The target is the flagellar hook-basal body complex protein FliE from Bacillota.

Target sequence: MEIKTIGAENLLSPWDKEVENTVKEGKRQFSEILNNALDNVNRLQLESDEYRNLLITGEIDNLHDVTIAQEKANIALQLTLSIRNKILEAYREIMRMQI

Starting minibinder sequence: MSKKEKTIAKIKRLKRIYRKVIKEVKKTVKEYIKKNKSVDMEEILQIVREQVEGFKEFYLITLRILLKKLAQ

Backbone model:
């Protein structure tokens, strides 16, 4: 809720401060979610590496599963980066509006 | 242009940007699913949903700020 005060140009409105803090918090949350998405892709890549190592040591013998794990990791990376780039462009456009 | 008119214009542009991004993301995902029919993509799609959800939260926060300014 905005609080109007006489001589607002000389006083910080609680509303103006709340709006600024809300934008900063949203930017932080957005950044955290993007980083989490990259962490998930890294986990898929590590899983693929672990599966490949099991195949090499003879603990598993299914080459088809290794290939699937590699494809999954590659797709996750490519798709995640493509989506991230589209979202980053939109974010920049919104920030240029000086909310 | 009045303060309210400027805020309304920002709301309209914000909604347009959001709809465009969602449409582009959906198209990109659909194309990847077609190319990679042999791979179970459910976990990959969950990663993408989380990215989109993060942007959705940013959009909703920004929209709320603009709507509060309009109510002044």
């Amino acid at each position: 809720m905005e609080i109007k005060t006489i001589g607002a140009e000389n006083l910080l409105s609680p509303w103006d401060k709340e709006v600024e803090n809300t934008v900063k918090e949203g930017k932080r949350q957005f950044s955290e979610i993007l980083n989490n998405a990259l962490d998930n892709v890294n986990r898929l890549q590590l899983e693929s590496d672990e599966y490949r190592n099991l195949l090499i040591t003879g603990e598993i013998d299914n080459l088809h599963d290794v290939t699937i794990a590699q494809e999954k990791a590659n797709i996750a990376l490519q798709l995640t980066l493509s989506i991230r780039n589209k979202i980053l462009e939109a974010y920049r456009e919104i920030m240029r509006m000086q909310i | 242009m009045s303060k309210k008119e400027k805020t309304i214009a920002k709301i309209k542009r914000l909604k347009r940007i959001y709809r465009k991004v969602i449409k582009e993301v959906k198209k990109t995902v659909k194309e990847y699913i077609k190319k990679n029919k042999s791979v179970d993509m459910e976990e990959i799609l969950q990663i993408v949903r989380e990215q989109v959800e993060g942007f959705k939260e940013f959009y909703l926060i920004t929209l709320r700020i603009l709507l509060k300014k309009l109510a002044q």

All structures and outcomes described here are computed rather than measured, and real binding may differ.

The first trial makes L70A near the end of the binder's second helix, where the leucine has no lasting contact with the target. When L70A is introduced into the starting design, predicted binding improves. The alanine makes no lasting contact either, although binder Y32 now meets target I75 and binder I47 meets target T80. The effect may be indirect, since contacts at position 70 do not explain it. This variant becomes the template, the best design so far, on which further mutations are made.

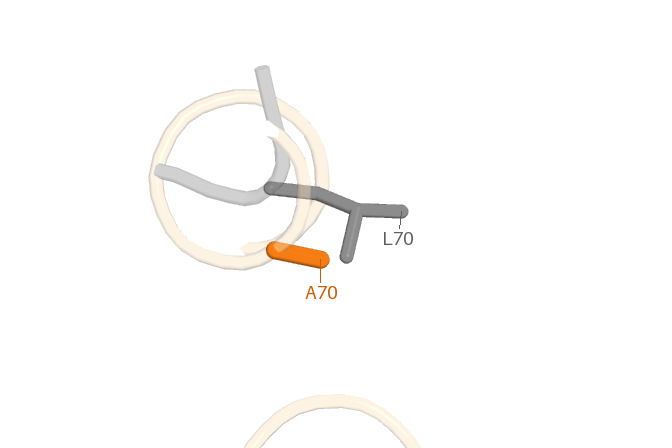
L70A, with the old side chain gray and the new one orange; target residues, blue in close-ups, are too distant to appear here. Here and below, any dashes link polar atoms that lie close in one sampled model; the text counts only contacts that most of the models share.

Q51M changes a glutamine in the second helix that rests against target A37 and I83. For binding to the target, the mutation is predicted to be beneficial. Methionine keeps both partners and adds target L34, T80 and R84, while the two contacts gained with L70A disappear. Its flexible, nonpolar side chain probably suits this largely hydrophobic site between target helices better than a polar amide does. Q51M joins the template.

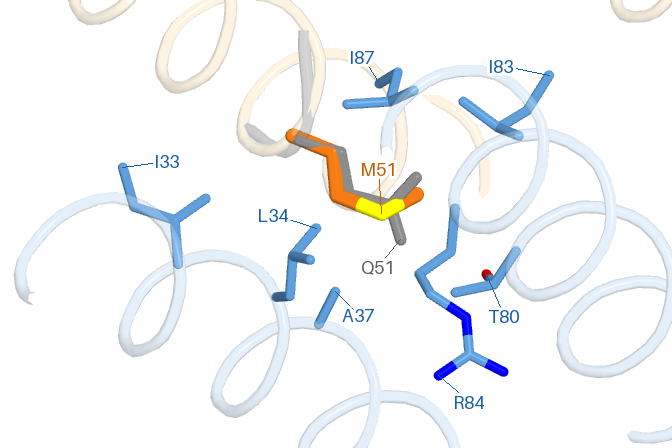
Q51M among target residues including L34, A37, T80, I83 and R84.

I8L alters an isoleucine in the first helix that does not engage the target. With the template as the baseline, I8L leaves predicted affinity about level. Leucine also stays clear of the target, so this exchange of similar side chains presumably has little to act on. The template keeps I8.

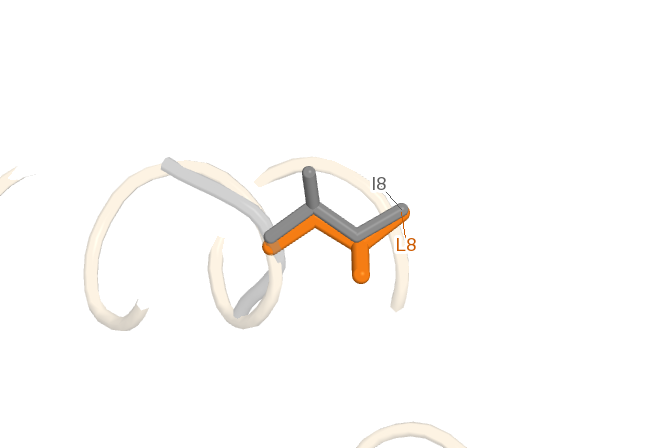
I8L, with no target residue near enough to be drawn.

F58Y adds a hydroxyl to a ring in the second helix that lies against target Y91, I94 and M95. Modelled against the target, the variant shows essentially no change in affinity. Tyrosine retains target Y91 and I94 and trades M95 for G26, while binder K69 loses a hydrogen bond to the backbone of target I99. The hydroxyl seems to bring no net advantage, and F58 stays.

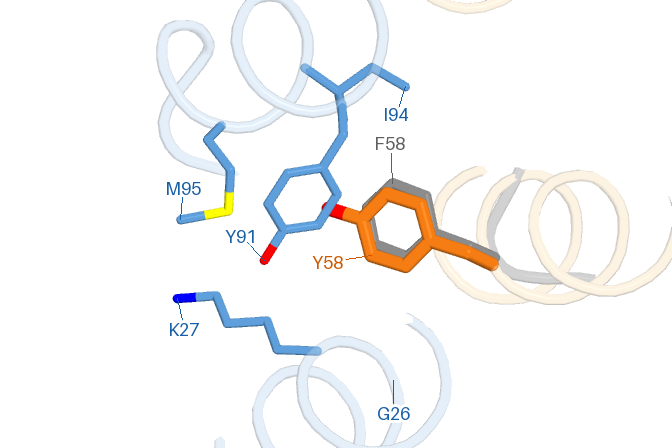
F58Y beside target G26, K27, Y91, I94 and M95.

Consider M51S, which replaces the methionine touching target L34, A37, T80, I83 and R84. It is predicted to hurt binding relative to the template. Serine only grazes target I33, L34, A37 and I87. Being short and polar, it probably leaves the hydrophobic site underfilled. The template keeps M51.

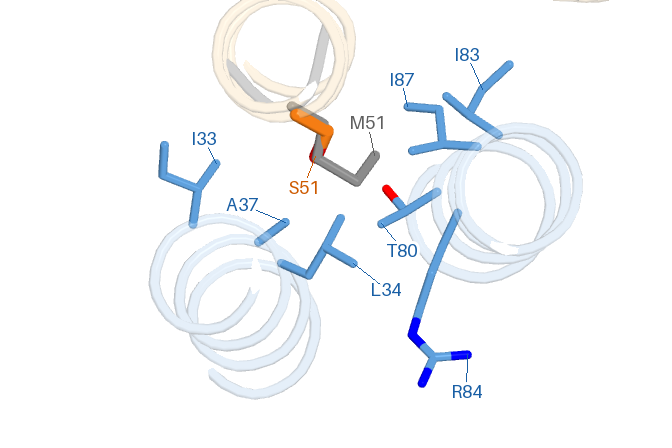
M51S with target I33, L34, A37, T80, I83, R84 and I87.

R13P+M51F changes both binder helices. In the first, R13 forms a salt bridge with target E93 and touches M97; in the second, M51 occupies the site around target A37 and I83. Together, these mutations weaken predicted binding. Proline loses the salt bridge and scarcely reaches target M97, while phenylalanine contacts target I33, L34, A37, I83, R84 and I87. Proline may disturb its helix, or the rigid ring may fit less well than methionine, but the trial cannot separate these causes. Neither mutation is kept.

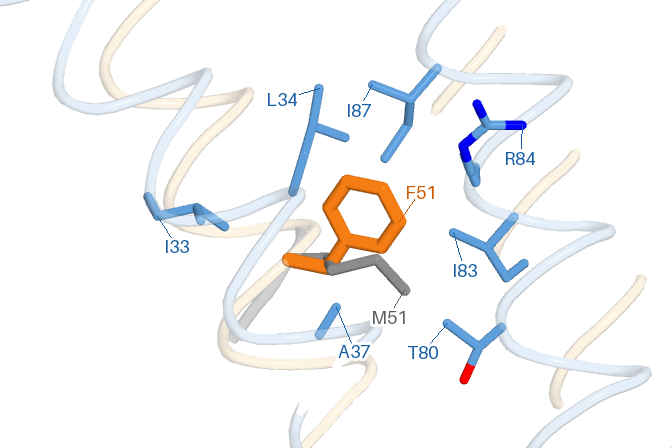
M51F among target residues including I33, L34, A37, I83, R84 and I87.

E24D+Y32F alters two residues in the first helix: E24, which brushes target K86, and Y32, which leans on target Q78 and L79. When the pair is introduced into the template, predicted binding holds steady. Aspartate remains at the fringe of target K86, and phenylalanine keeps both of the tyrosine's partners, suggesting that the hydroxyl contributes little. The template is unchanged.

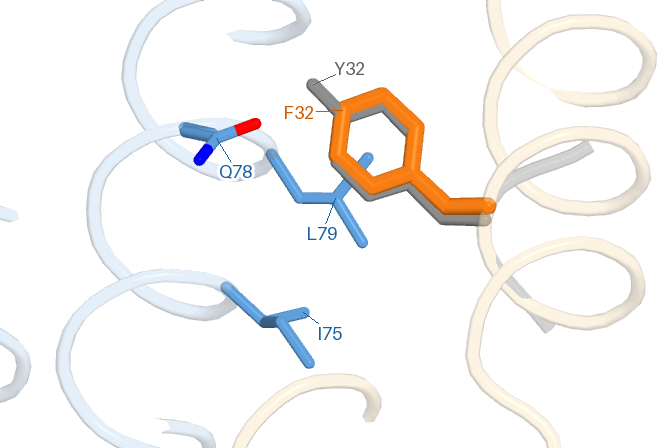
Y32F beside target I75, Q78 and L79.

Y32H+F55A replaces the same tyrosine, next to target Q78 and L79, along with a phenylalanine in the second helix that touches target F30, I87, A90, Y91 and I94. For predicted binding, the combination is inconsequential. Histidine retains only target L79, and alanine only target I87. Meanwhile binder V21 gains target I87, and binder F58 gains target G26 and K27, which may offset the missing ring. A residue with many neighbours is thus not necessarily indispensable. The pair is not carried forward.

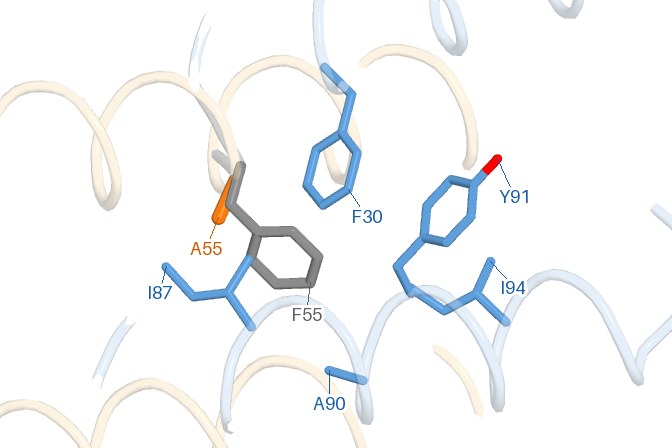
F55A with target F30, I87, A90, Y91 and I94.

V29T+T62I changes a valine in the first helix that skims target L79 and I83, and a threonine in the second that touches target I99. With the template as the baseline, the pair raises predicted affinity. Binder T29 remains peripheral, whereas I62 reaches target I94 as well as I99. Elsewhere, binder F58 gains target G26 and K27, and binder K10 loses its hydrogen bond to the backbone of target M97. Better nonpolar packing at position 62 is a plausible cause, although neither mutation is tested alone. Both enter the template.

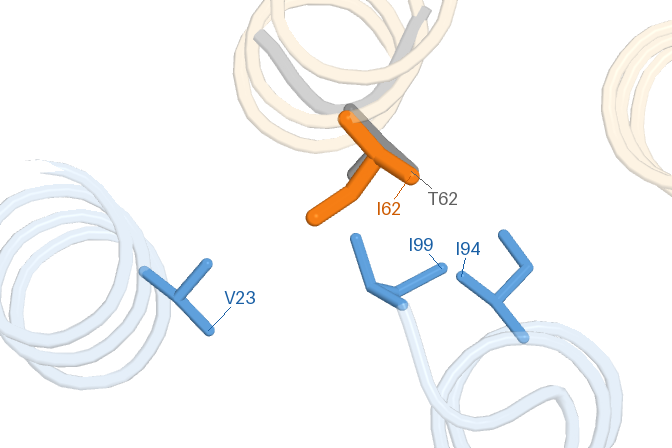
T62I beside target V23, I94 and I99.

M51D puts an acidic residue in place of the methionine lodged among target L34, A37, T80, I83 and R84. Modelled against the target, this variant shows a large loss in affinity. Aspartate makes only glancing contact with target I33, L34, A37, T80 and I87, and forms no salt bridge with R84. It probably both sacrifices packing and places a charge where water cannot readily solvate it. M51 is retained.

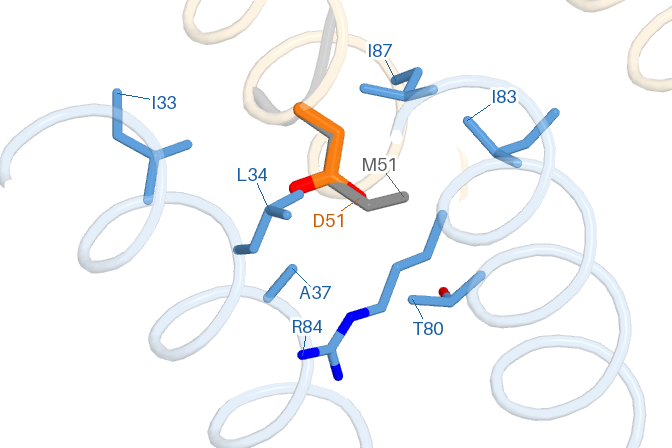
M51D with target I33, L34, A37, T80, I83, R84 and I87.

Now take F55I+F58V. In the template, F55 touches target F30, I87, A90, Y91 and I94, while F58 touches target G26, K27, Y91, I94 and M95. The pair does not appreciably change predicted binding. Isoleucine keeps all of its position's partners except target I94, and valine sits against target F30, Y91 and I94. Smaller nonpolar side chains appear to cover this patch adequately without aromatic rings. The template keeps both phenylalanines.

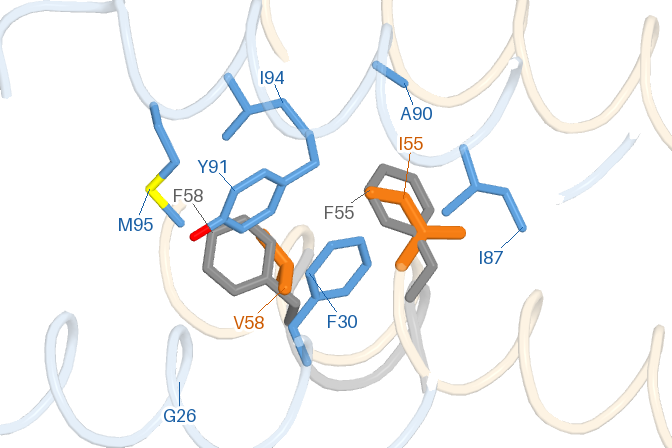
F55I+F58V with target G26, F30, I87, A90, Y91, I94 and M95.

G54V adds a side chain in the second helix, where glycine only lightly meets target F30 and I33. This mutation in the binder greatly weakens predicted binding. Valine contacts target Q29, F30 and I33, but binder M51 loses target L34 and binder F58 loses target K27, even as a few contacts form farther away. The likely explanation is crowding: the helices approach closely here, and added bulk may displace the neighbouring packing. G54 stays.

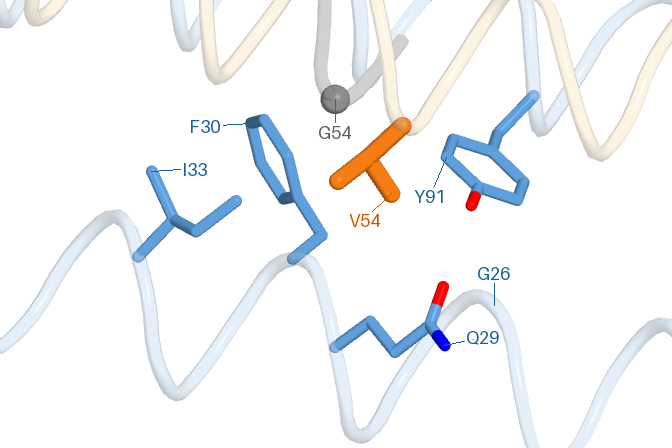
G54V with target G26, Q29, F30, I33 and Y91.

I8L+K69E combines the exchange at position 8, away from the target, with a charge reversal near the binder's C terminus. There, K69 lies against target W15 and hydrogen bonds to the backbone of target I99. When both mutations are introduced into the template, predicted binding stays about the same. Neither new residue holds a contact with the target, so the lysine's interactions at this edge seem dispensable. Neither mutation is adopted.

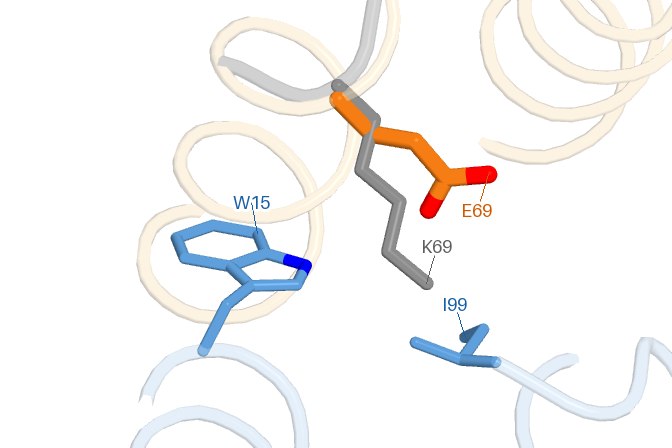
K69E with target W15 and I99.

Y32Q+F58I removes two aromatic rings, the first adjoining target Q78 and L79 and the second adjoining target G26, K27, Y91, I94 and M95. For binding to the target, the computed effect is negligible. Glutamine keeps target L79, and isoleucine keeps target G26, Y91 and M95. Binder R13 also gains a salt bridge with target E93, and binder I62 reaches target M95, so small adjustments may absorb the changes. The template stays as it is.

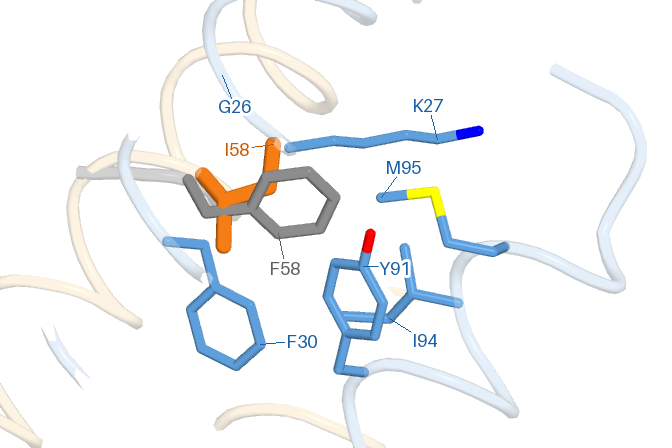
F58I with target G26, K27, F30, Y91, I94 and M95.

Y32A cuts the tyrosine beside target Q78 and L79 back to a methyl group. Relative to the template, it keeps predicted affinity near baseline. Alanine still touches target L79, as do the other replacements at this position, which suggests that the ring itself adds little. The mutation is not carried forward.

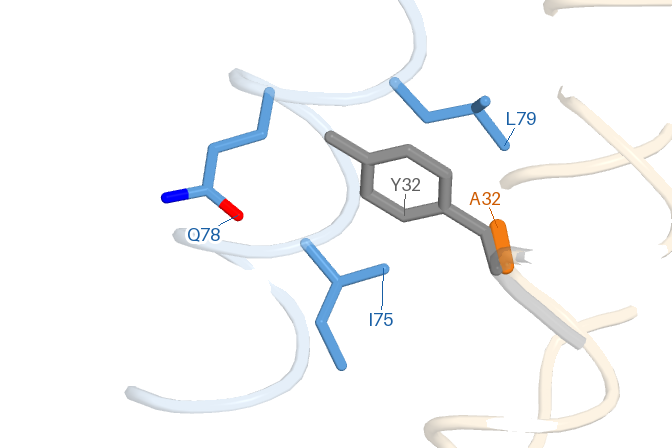
Y32A beside target I75, Q78 and L79.

K37G falls in the loop between the binder's helices, where the lysine has no persistent partner on the target. The modelled variant shows about the same affinity as the template. Glycine finds no partner either, and the loop apparently tolerates its added flexibility. K37 remains.

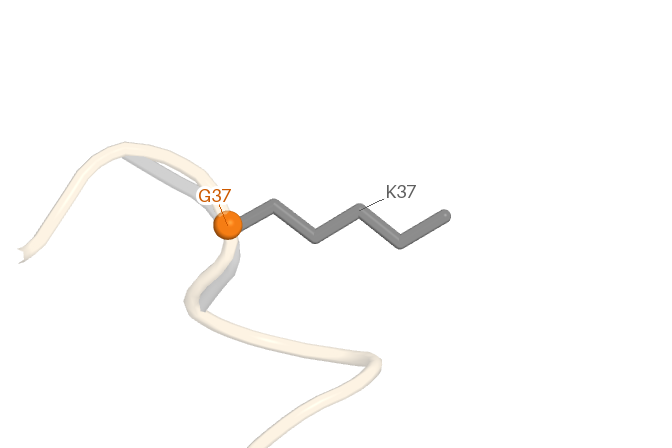
K37G, with no target residue close enough to be shown.

Consider the adjacent loop mutation S38N, at a serine just within reach of target E71. It makes no clear difference to predicted binding. Asparagine forms a hydrogen bond to target E71, but such a bond, if exposed, competes with water and may yield little net benefit. The template keeps S38.

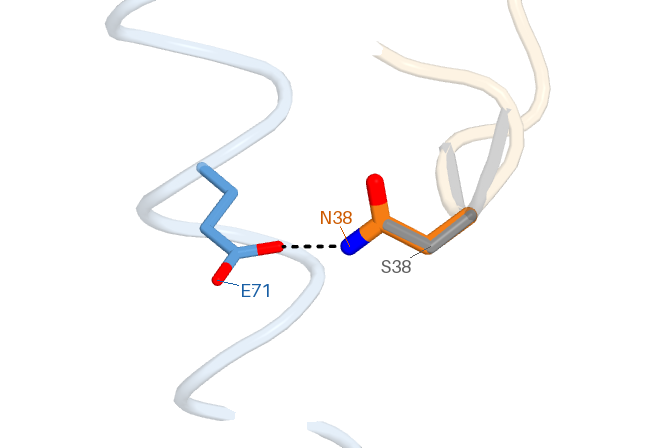
S38N beside target E71.

E24D+G54L changes two residues with only faint contacts, E24 with target K86 and G54 with target F30 and I33. In the binder, this pair sharply weakens predicted binding. Aspartate still grazes target K86, and leucine presses on target I33. As with G54V, binder M51 loses target L34 and binder F58 loses target K27. Because E24D is tolerated alongside Y32F, crowding at position 54 is the more likely cause, although G54L is not tested alone. The pair is set aside.

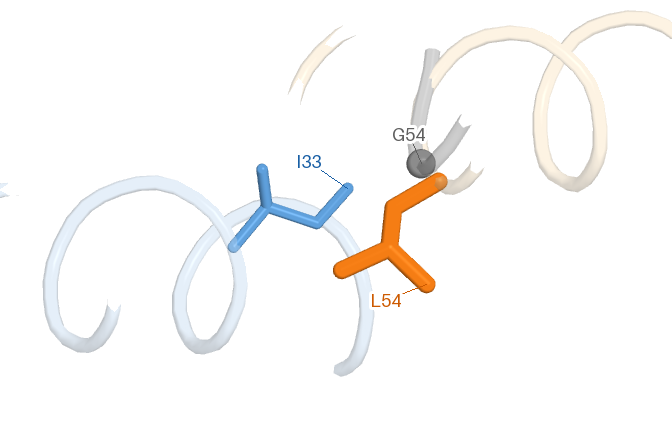
G54L beside target I33.

The best design overall carries V29T+Q51M+T62I+L70A. It is predicted to bind far better than the starting design, and its interface is modelled with confidence.

Final sequence: MSKKEKTIAKIKRLKRIYRKVIKEVKKTTKEYIKKNKSVDMEEILQIVREMVEGFKEFYLIILRILLKKAAQ

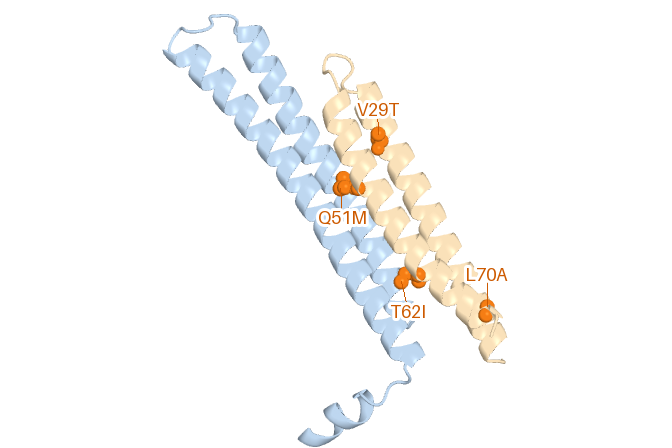
The whole final complex, with the target pale blue, the binder pale orange and the side chains of V29T+Q51M+T62I+L70A as orange spheres.

For this target, the predictions favor two binder helices that present a long, mostly nonpolar face. In the first helix, L14, I17, V21, V25 and T28 follow the target from I94 back to I83. In the second, I44, I47 and V48 cover target residues including A37, I75, L79 and I83, while E43 forms salt bridges with target R43 and K72. These binder positions are not varied, so their roles are inferred from contacts alone.

The clearest predicted preferences lie at binder positions 51 and 54. Position 51 favors the long, flexible, nonpolar methionine, which reaches between target L34, A37 and I83. Glutamine and serine do worse, aspartate does much worse, and phenylalanine remains unresolved because it is paired with a helix proline. Position 54 favors glycine, apparently to allow a close approach to target F30 and I33. The predictions also favor isoleucine at binder position 62, beside target I94 and I99, in combination with threonine at 29, and alanine at 70 for reasons the contacts leave open.

Binder positions 55 and 58 cover the patch around target Y91 and I94 but accept smaller nonpolar residues, and positions 8, 24, 32, 37, 38 and 69 appear tolerant of the replacements tried. The changes to avoid, according to the predictions, are polar or acidic residues at 51, bulk at 54 and, more tentatively, proline within the first helix.